# Variants of an antibody Fv against peptide-methionine (R)-S-oxide reductase

The target was a eukaryotic peptide-methionine (R)-S-oxide reductase: MAAPGSVQKSEEEWRAVLSPEQFRILREKGTEPKFTGEYDKVFEEGVYNCSGCGTPLYKSTTKFDSGCGWPAFYEGLPGAINRSPDPDGRRTEITCAACGGHLGHVFKGEGHKVPTDERHCVNSVSVKLVPGKSTL

The starting binder had a heavy chain (HC) and a light chain (LC), each numbered sequentially: VH: EVQLVQSGAEVKKPGASVKVSCKASGYNFTGSNFHWVRQAPGQGLEWIGGIFLDDGETIYRRKFQGRVTMTADTSTSTVYMELSSLRSEDTAVYYCARGRMAYFAYWGQGTLVTVSS VL: DVQVTQSPSSLSASVGDRVTITCRSSQSITINRGSSDLSWYLHKPGKAPQLLIYESSNRESGVPDRFSGSGSGTDFTLTISSLQPEDFATYYCMQGYGGPWTFGQGTKVEIK

Folding the sequences together gives this model.
């Protein structure tokens, strides 16, 4: 839907449209506690959009049970996900390409039996499931 | 290839503590999760708890809560389980296992812990 | 906590026999895409447990095709189509749906 970087708002504008918890996670790079998120064990068909800007990010068909306590996807929609190393170099952050909202981290080579051998470890608060058959 | 190598057998008296190590190789240690499972003589497998390295959180089975501590040292790719206030019924073989999705694909060789007076 | 119960607790069989072991969970552990968070393990004295079946029906790499898993919801089955000498062991199911993870009590398969 939206091009990379196409959704830009000031901090004040984001605070006006996001809940306090959404702001903490999407804009302040917070993390929800393991096993508490709405979508941890949800495998309903649909598309997961950025909860901040509405950009489609993940198809439900890429969601898997990682056993790690957060929603996990093995692949984002084309152009939807940006990656950047954390300052400490240990982990790789994933963000919404359109608005820069923090999604979580991606891990590679863990031996999960998924096509990419990747785990996009995503906060439930960062996404919103739109139920129904994917048209993307 | 993923390998998990555990520390050697231990003999302890009741009331003591034991710390078992599990050194991992052959995969990305960051973001992995590790679990400890034991088997007492004549008994089945029993999950003790797990440590999740993506955020450092631990989850313990209720019966071990307060007696077990799981830690990790990323510089040596090693996870540890410490069990305190040992009783004779804690005599068992203790296994470390690496989680893959919601199951245990990789296991250490086991560590016999014997608790006797 | 989700509990799993195996049946039988032990059995005697001969090489070449078809062996069936069942596992029942205290609640549904099936996820919406038709797989279940149930796994099967083989365990021999002095050795580490070995994963045989994951997500109720998928055979782990390197596991012989005589091993198969089936079931959904609360009822699951491990089948060994033609028992071999190396298959005499104790078998465990495990649920991975919610932590704490729990094992069945085990099924010992002994030579007749």
């Amino acid at each position: 839907m939206a091009a990379p970087g196409s959704v830009q708002k000031s901090e004040e504008e984001w605070r006006a449209v996001l809940s306090p918890e959404q702001f903490r996670i999407l804009r302040e790079k917070g993390t929800e506690p393991k096993f508490t998120g709405e979508y941890d064990k949800v495998f309903e068909e649909g598309v997961y959009n950025c909860s901040g800007c509405g950009t489609p990010l993940y198809k439900s068909t890429t969601k898997f049970d990682s056993g790690c306590g957060w929603p996990a996807f093995y692949e984002g929609l084309p152009g939807a996900i940006n990656r950047s190393p954390d300052p400490d170099g240990r982990r790789t952050e994933i963000t919404c390409a359109a608005c820069g909202g923090h999604l979580g981290h991606v891990f590679k080579g863990e031996g999960h039996k998924v096509p990419t051998d990747e785990r996009h470890c995503v906060n439930s608060v960062s996404v919103k499931l739109v139920p129904g058959k994917s048209t993307l | 290839e993923v390998q998990l190598v555990q520390s050697g057998a231990e003999v302890k008296k009741p009331g003591a503590s034991v710390k078992v190590s599990c050194k991992a190789s052959g995969y990305n240690f960051t973001g992995s999760n590790f679990h400890w499972v034991r088997q007492a003589p004549g008994q089945g497998l029993e999950w003790i708890g797990g440590i999740f390295l993506d955020d450092g959180e631990t989850i313990y089975r209720r019966k071990f809560q307060g007696r077990v501590t799981m830690t990790a040292d990323t510089s040596t790719s090693t996870v540890y389980m410490e069990l305190s206030s040992l009783r004779s019924e804690d005599t068992a073989v203790y296994y470390c296992a690496r989680g893959r999705m919601a199951y245990f694909a990789y296991w250490g060789q086991g560590t016999l812990v014997t608790v006797s007076s | 906590d989700v509990q799993v119960t195996q049946s039988p607790s032990s059995l005697s069989a001969s090489v070449g026999d078809r062996v069936t072991i069942t596992c029942r969970s205290s609640q549904s552990i099936t996820i919406n895409r038709g797989s279940s968070d149930l796994s099967w393990y083989l365990h021999k004295p002095g050795k580490a447990p070995q994963l045989l079946i994951y997500e109720s029906s998928n055979r782990e790499s390197g596991v012989p095709d005589r091993f198969s898993g089936s079931g959904s919801g609360t009822d699951f089955t491990l089948t060994i189509s033609s028992l071999q000498p190396e298959d005499f062991a104790t078998y465990y199911c495990m649920q991975g749906y919610g932590g704490p993870w729990t094992f069945g009590q085990g099924t010992k398969v002994e030579i007749k």

Every structure and every change in binding was a computational prediction, and none was checked by measurement.

Round 1. The first swap put alanine in place of LC Tyr97, whose backbone formed a hydrogen bond with target Lys41. Given this swap, predicted binding stayed about level, and the starting design remained the reference, the best design so far. Alanine only grazed Lys41, and HC Arg100 lost a hydrogen bond to the backbone of target Gly111. The tyrosine ring apparently contributed little.

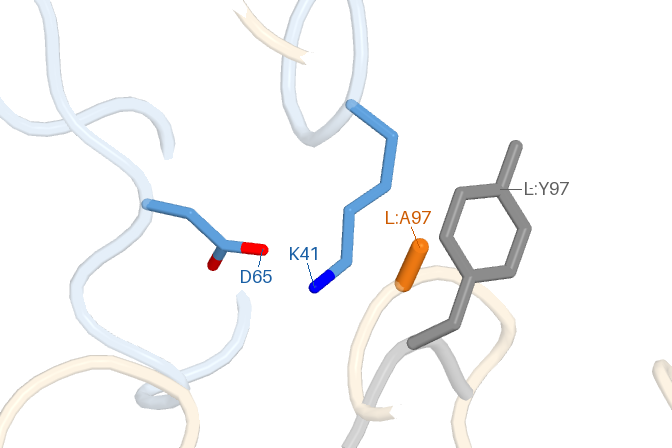
Alanine in place of LC Tyr97, with the old side chain in gray, the new one in orange, and target Lys41 and Asp65 in blue. The close-ups each come from a single predicted structure, whose polar contacts are dashed; only those that persist from model to model count as bonds in the text.

Round 2. Glutamate went in place of HC Asp55, a CDR-H2 residue that lay against target Trp70 and formed a salt bridge with target Lys34. With glutamate there, the binder was predicted to hold the target much as before, so the reference stood. The longer side chain still met Trp70 but paired with target Arg91 instead, probably trading one salt bridge for a comparable one.

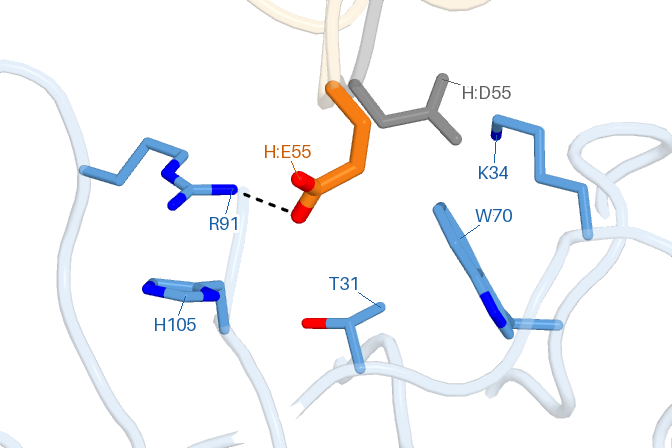
Glutamate in place of HC Asp55, with target Lys34, Trp70 and Arg91.

Round 3. Next came glycine in place of HC Met101, in CDR-H3. The methionine rested against target Phe64, His112 and Lys113, and its backbone hydrogen-bonded to His112. Predicted binding went up, and this variant became the reference. Glycine only brushed target Asp65, Ser66, Gly67 and His112. LC Ile31 gained contact with Asp65, while HC Arg100 lost its hydrogen bond to target Gly111 and LC Tyr54 left Lys113. These contacts did not readily explain the gain, although a small, flexible residue may have let the loop settle more comfortably.

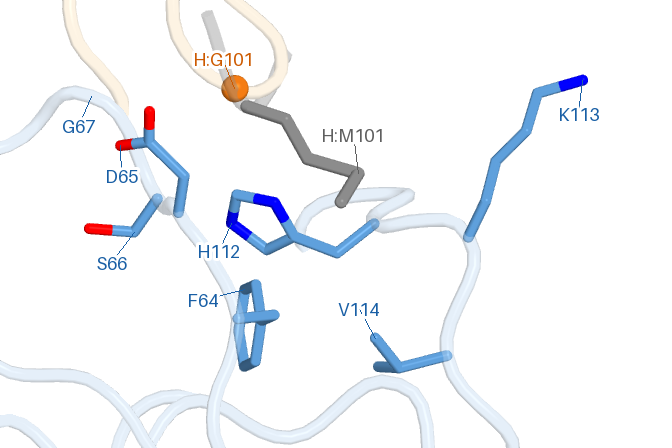
Glycine in place of HC Met101, with target Phe64, Asp65, Ser66, Gly67, His112 and Lys113.

Round 4. Two swaps came together: tryptophan in place of HC Arg100 and phenylalanine in place of LC Asn32. The arginine lay on target Gly111 and His112, near the like charge of target Lys113, and the asparagine just reached target Phe43. The pair seemed to hurt modelled binding and was dropped. Phenylalanine settled against Phe43, while tryptophan kept only the Gly111 contact. The bulky indole may have fitted poorly, but neither swap was tested alone.

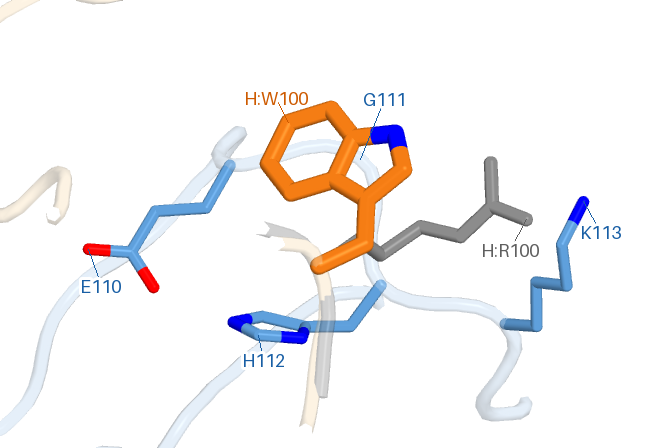
Tryptophan in place of HC Arg100, with target Gly111, His112 and Lys113.

Round 5. Asparagine was evaluated in place of HC Thr30, a CDR-H1 residue in glancing contact with target Arg90, Phe107 and Glu110. This binder was expected to bind about as strongly as the reference, which was retained. Asparagine skimmed only Glu110, suggesting that the position was too peripheral for either side chain to matter much.

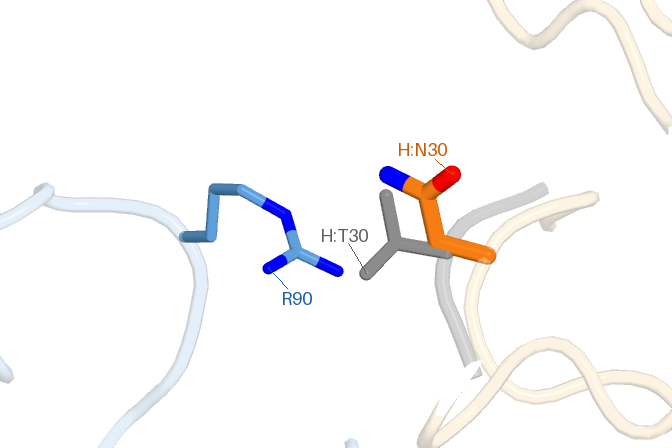
Asparagine in place of HC Thr30, with target Arg90.

Round 6. Serine went in place of HC Gly31, whose backbone hydrogen-bonded to target Arg119. Computed binding stayed roughly level, and glycine was kept. Serine preserved that bond, leaned on target Phe107 and added a hydrogen bond to target Glu110. The cost of taking polar groups out of water may have offset the new contacts.

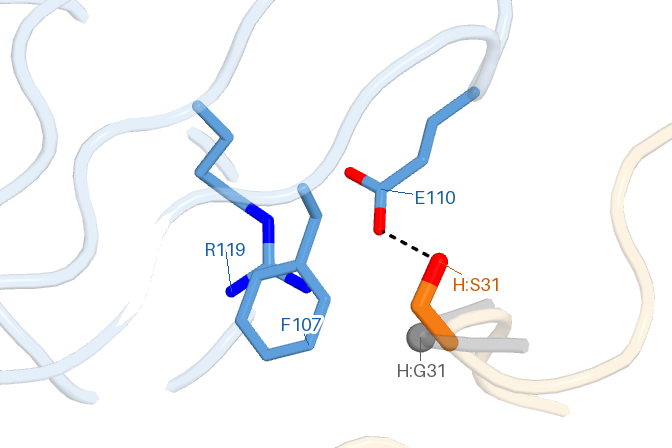
Serine in place of HC Gly31, with target Phe107, Glu110 and Arg119.

Round 7. Aspartate then went in place of the same HC Gly31, the backbone partner of target Arg119. Once it was in, the binder was predicted to bind more loosely, and the swap was set aside. Aspartate formed a salt bridge with target Arg90 and touched target Phe107, but it sat near the negative target Glu110 and gave up the Arg119 bond. Elsewhere, HC Arg100 and LC Tyr54 recovered the contacts lost in round 3, whereas HC Asn28, HC Asp54 and LC Tyr97 lost theirs with target Lys108, Phe107 and Lys41, respectively. Repulsion and a disturbed fit probably outweighed the salt bridge.

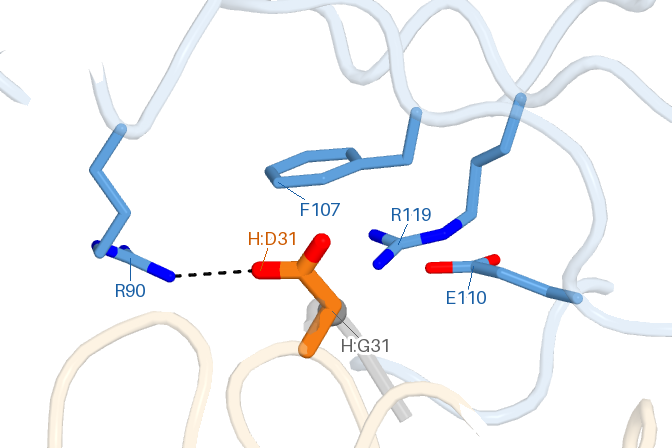
Aspartate in place of HC Gly31, with target Arg90, Phe107, Glu110 and Arg119.

Round 8. In CDR-L3, isoleucine went in place of LC Gly99, which had no lasting contact with the target. Predicted binding went up, and the variant took over as the reference. Isoleucine lay against target Phe35, although LC Ile31 slipped away from target Asp65. The branched hydrocarbon likely helped by covering aromatic surface that glycine could not reach.

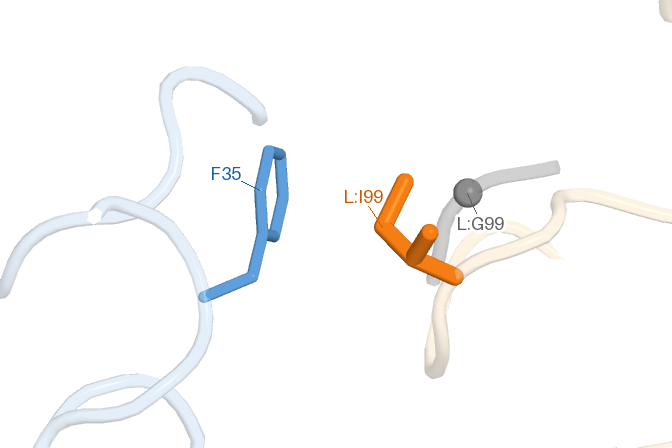
Isoleucine in place of LC Gly99, with target Phe35.

Round 9. Glutamine was tried in place of HC Asp55, which in this reference simply rested on target Trp70. The swap seemed to hurt computed binding, so aspartate stayed. Glutamine kept the Trp70 contact and hydrogen-bonded to target Thr31, while HC Asn28 lost its bond to the backbone of target Lys108. Since the similarly sized glutamate had been tolerated, the likely cause was the loss of negative charge near target Lys34 and Arg91, an attraction that can act even without a direct salt bridge.

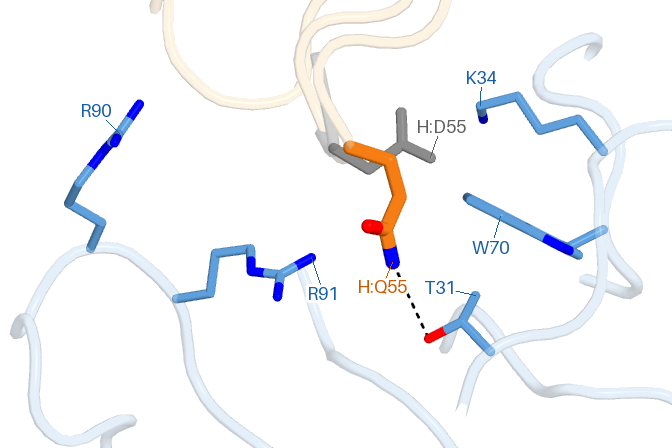
Glutamine in place of HC Asp55, with target Thr31, Lys34, Trp70 and Arg91.

Round 10. Threonine was evaluated in place of HC Asn28, which made that hydrogen bond to the backbone of target Lys108. The variant was predicted to bind about as strongly as the reference and was not carried forward. Threonine made only faint contact with target Lys108 and Gly109, so the bond appeared to be worth little on its own.

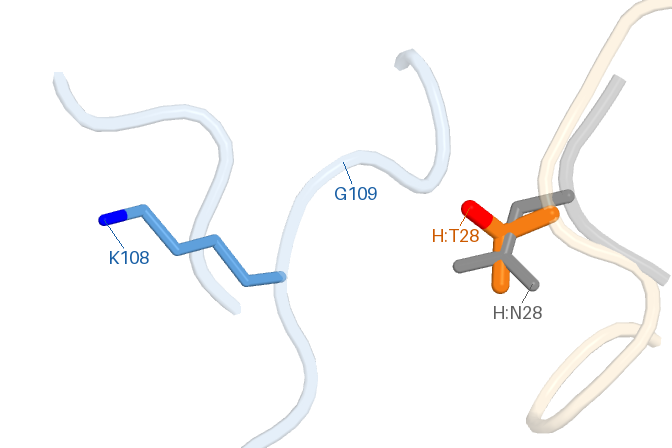
Threonine in place of HC Asn28, with target Lys108 and Gly109.

Round 11. Lysine went in place of HC Ala102, a CDR-H3 residue lightly touching target Lys41, Asp65, Ser66 and Gly67. Given this swap, predicted binding dropped sharply, and alanine was kept. Lysine pressed against Asp65 and Gly67 and formed a salt bridge with the former, but brought its positive charge close to Lys41. That target residue lost both its salt bridge with LC Asp37 and its hydrogen bond with the LC Gly96 backbone. LC Glu55 also came near the like charge of Asp65, and HC Arg100 left target Gly111, though HC Asp55 regained its salt bridge with target Lys34. A long cation in this confined space probably broke up the interactions around Lys41.

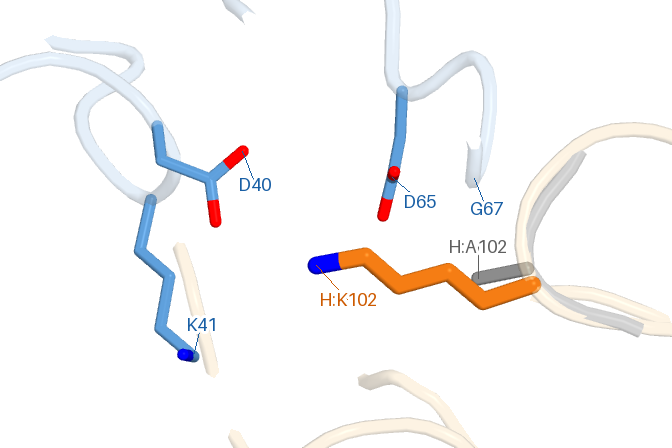
Lysine in place of HC Ala102, with target Asp40, Lys41, Asp65 and Gly67.

Round 12. This round combined leucine in place of HC Arg100 with tyrosine in place of LC Asn32. The arginine sat on target Gly111, close to the positive target Lys113, and the asparagine grazed target Phe43. With both swaps in, the binder was predicted to bind more tightly and became the reference. Leucine fitted against target Gly111 and His112 with no charge to repel Lys113. Tyrosine met target Phe43 and Phe64 and hydrogen-bonded to the backbone of target Asp65. The contrast with round 4 could have reflected leucine's smaller size, tyrosine's hydroxyl, or both.

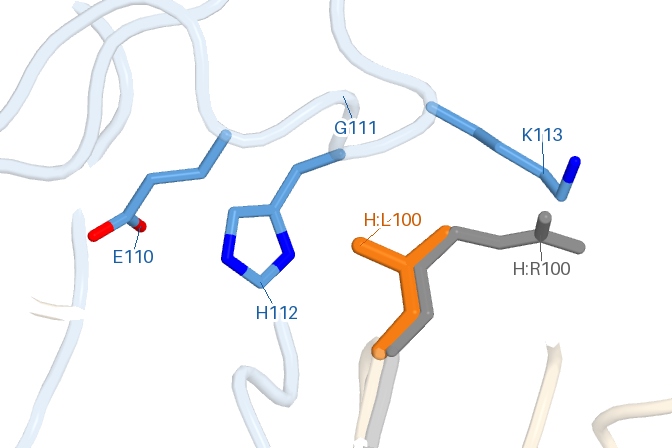
Leucine in place of HC Arg100, with target Gly111, His112 and Lys113.

Round 13. Serine was tried again in place of HC Gly31, whose backbone still bonded to target Arg119. Modelled binding more or less stayed put, and the reference was unchanged. Serine again touched target Phe107 and hydrogen-bonded to target Glu110, this time without the Arg119 bond, while HC Asp55 gained a salt bridge with target Lys34. Gains and losses presumably balanced.

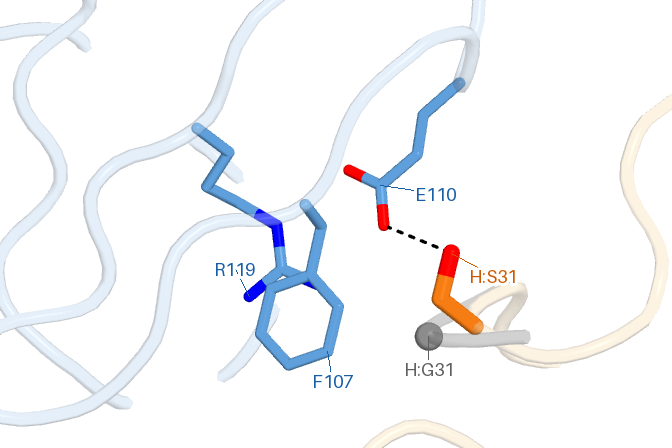
Serine in place of HC Gly31, alongside target Phe107, Glu110 and Arg119.

Round 14. Histidines went in place of both LC Tyr32 and LC Tyr54. The first tyrosine contacted target Phe43, Phe64 and the Asp65 backbone, and the second, a framework residue, lay against target Lys113. The pair seemed to matter little for predicted binding, and both tyrosines stayed. LC His32 kept only the Phe43 contact, and LC His54 had no stable partner on the target. Unless the swaps offset each other, the lost contacts were dispensable, which cautioned against crediting round 12 to the tyrosine's hydrogen bond.

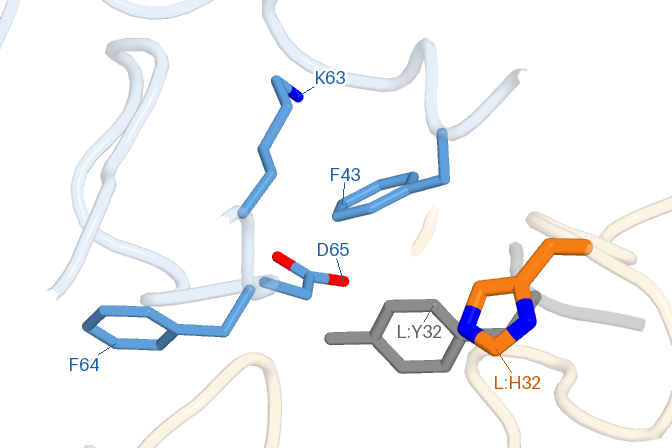
Histidine in place of LC Tyr32, with target Phe43, Phe64 and Asp65.

Round 15. Tyrosine was evaluated in place of HC Phe52, a CDR-H2 residue nestled against target Lys34, Phe35 and Cys68. This binder was expected to bind about as strongly as the reference, so phenylalanine remained. Tyrosine touched the same residues, suggesting that the ring did the work and the hydroxyl added little.

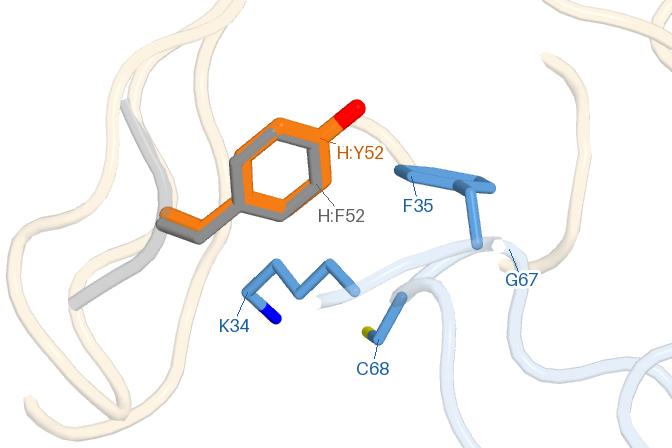
Tyrosine in place of HC Phe52, with target Lys34, Phe35 and Cys68.

The best design overall was the reference from round 12, carrying glycine in place of HC Met101, isoleucine in place of LC Gly99, leucine in place of HC Arg100 and tyrosine in place of LC Asn32. Its predicted binding was far better than that of the start, and its interface was modelled with moderate confidence.

Its sequence was: VH: EVQLVQSGAEVKKPGASVKVSCKASGYNFTGSNFHWVRQAPGQGLEWIGGIFLDDGETIYRRKFQGRVTMTADTSTSTVYMELSSLRSEDTAVYYCARGLGAYFAYWGQGTLVTVSS VL: DVQVTQSPSSLSASVGDRVTITCRSSQSITIYRGSSDLSWYLHKPGKAPQLLIYESSNRESGVPDRFSGSGSGTDFTLTISSLQPEDFATYYCMQGYGIPWTFGQGTKVEIK

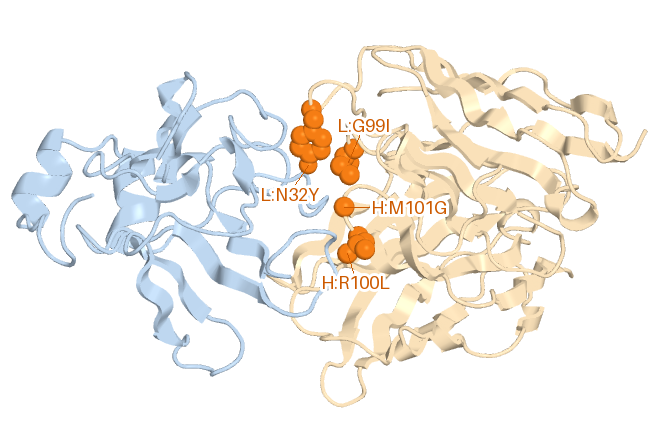
The whole final complex, with the target in pale blue, the binder in pale orange and the side chains that differ from the start as orange spheres.

Taken together, the predictions favored nonpolar cover for the target's aromatic residues, with HC Phe52, HC Ile59 and LC Ile99 around target Phe35, and LC Ile31 and Tyr32 on target Phe43. In CDR-H3 they favored glycine at HC 101, alanine over lysine at HC 102, and leucine at HC 100, the last judged only together with tyrosine at LC 32. Acidic side chains met the target's basic ones. HC Asp54 paired with target Lys34 and Arg119, LC Asp37 with target Lys41 and LC Glu60 with target Lys113, although these positions were never varied, and HC 55 accepted either acid.

The predictions went against a neutral amide at HC 55, and against tryptophan at HC 100 combined with phenylalanine at LC 32. They also disfavored new charges beside like charges on the target, even when a salt bridge came with them: aspartate at HC 31 near target Glu110 and, most of all, lysine at HC 102 near target Lys41.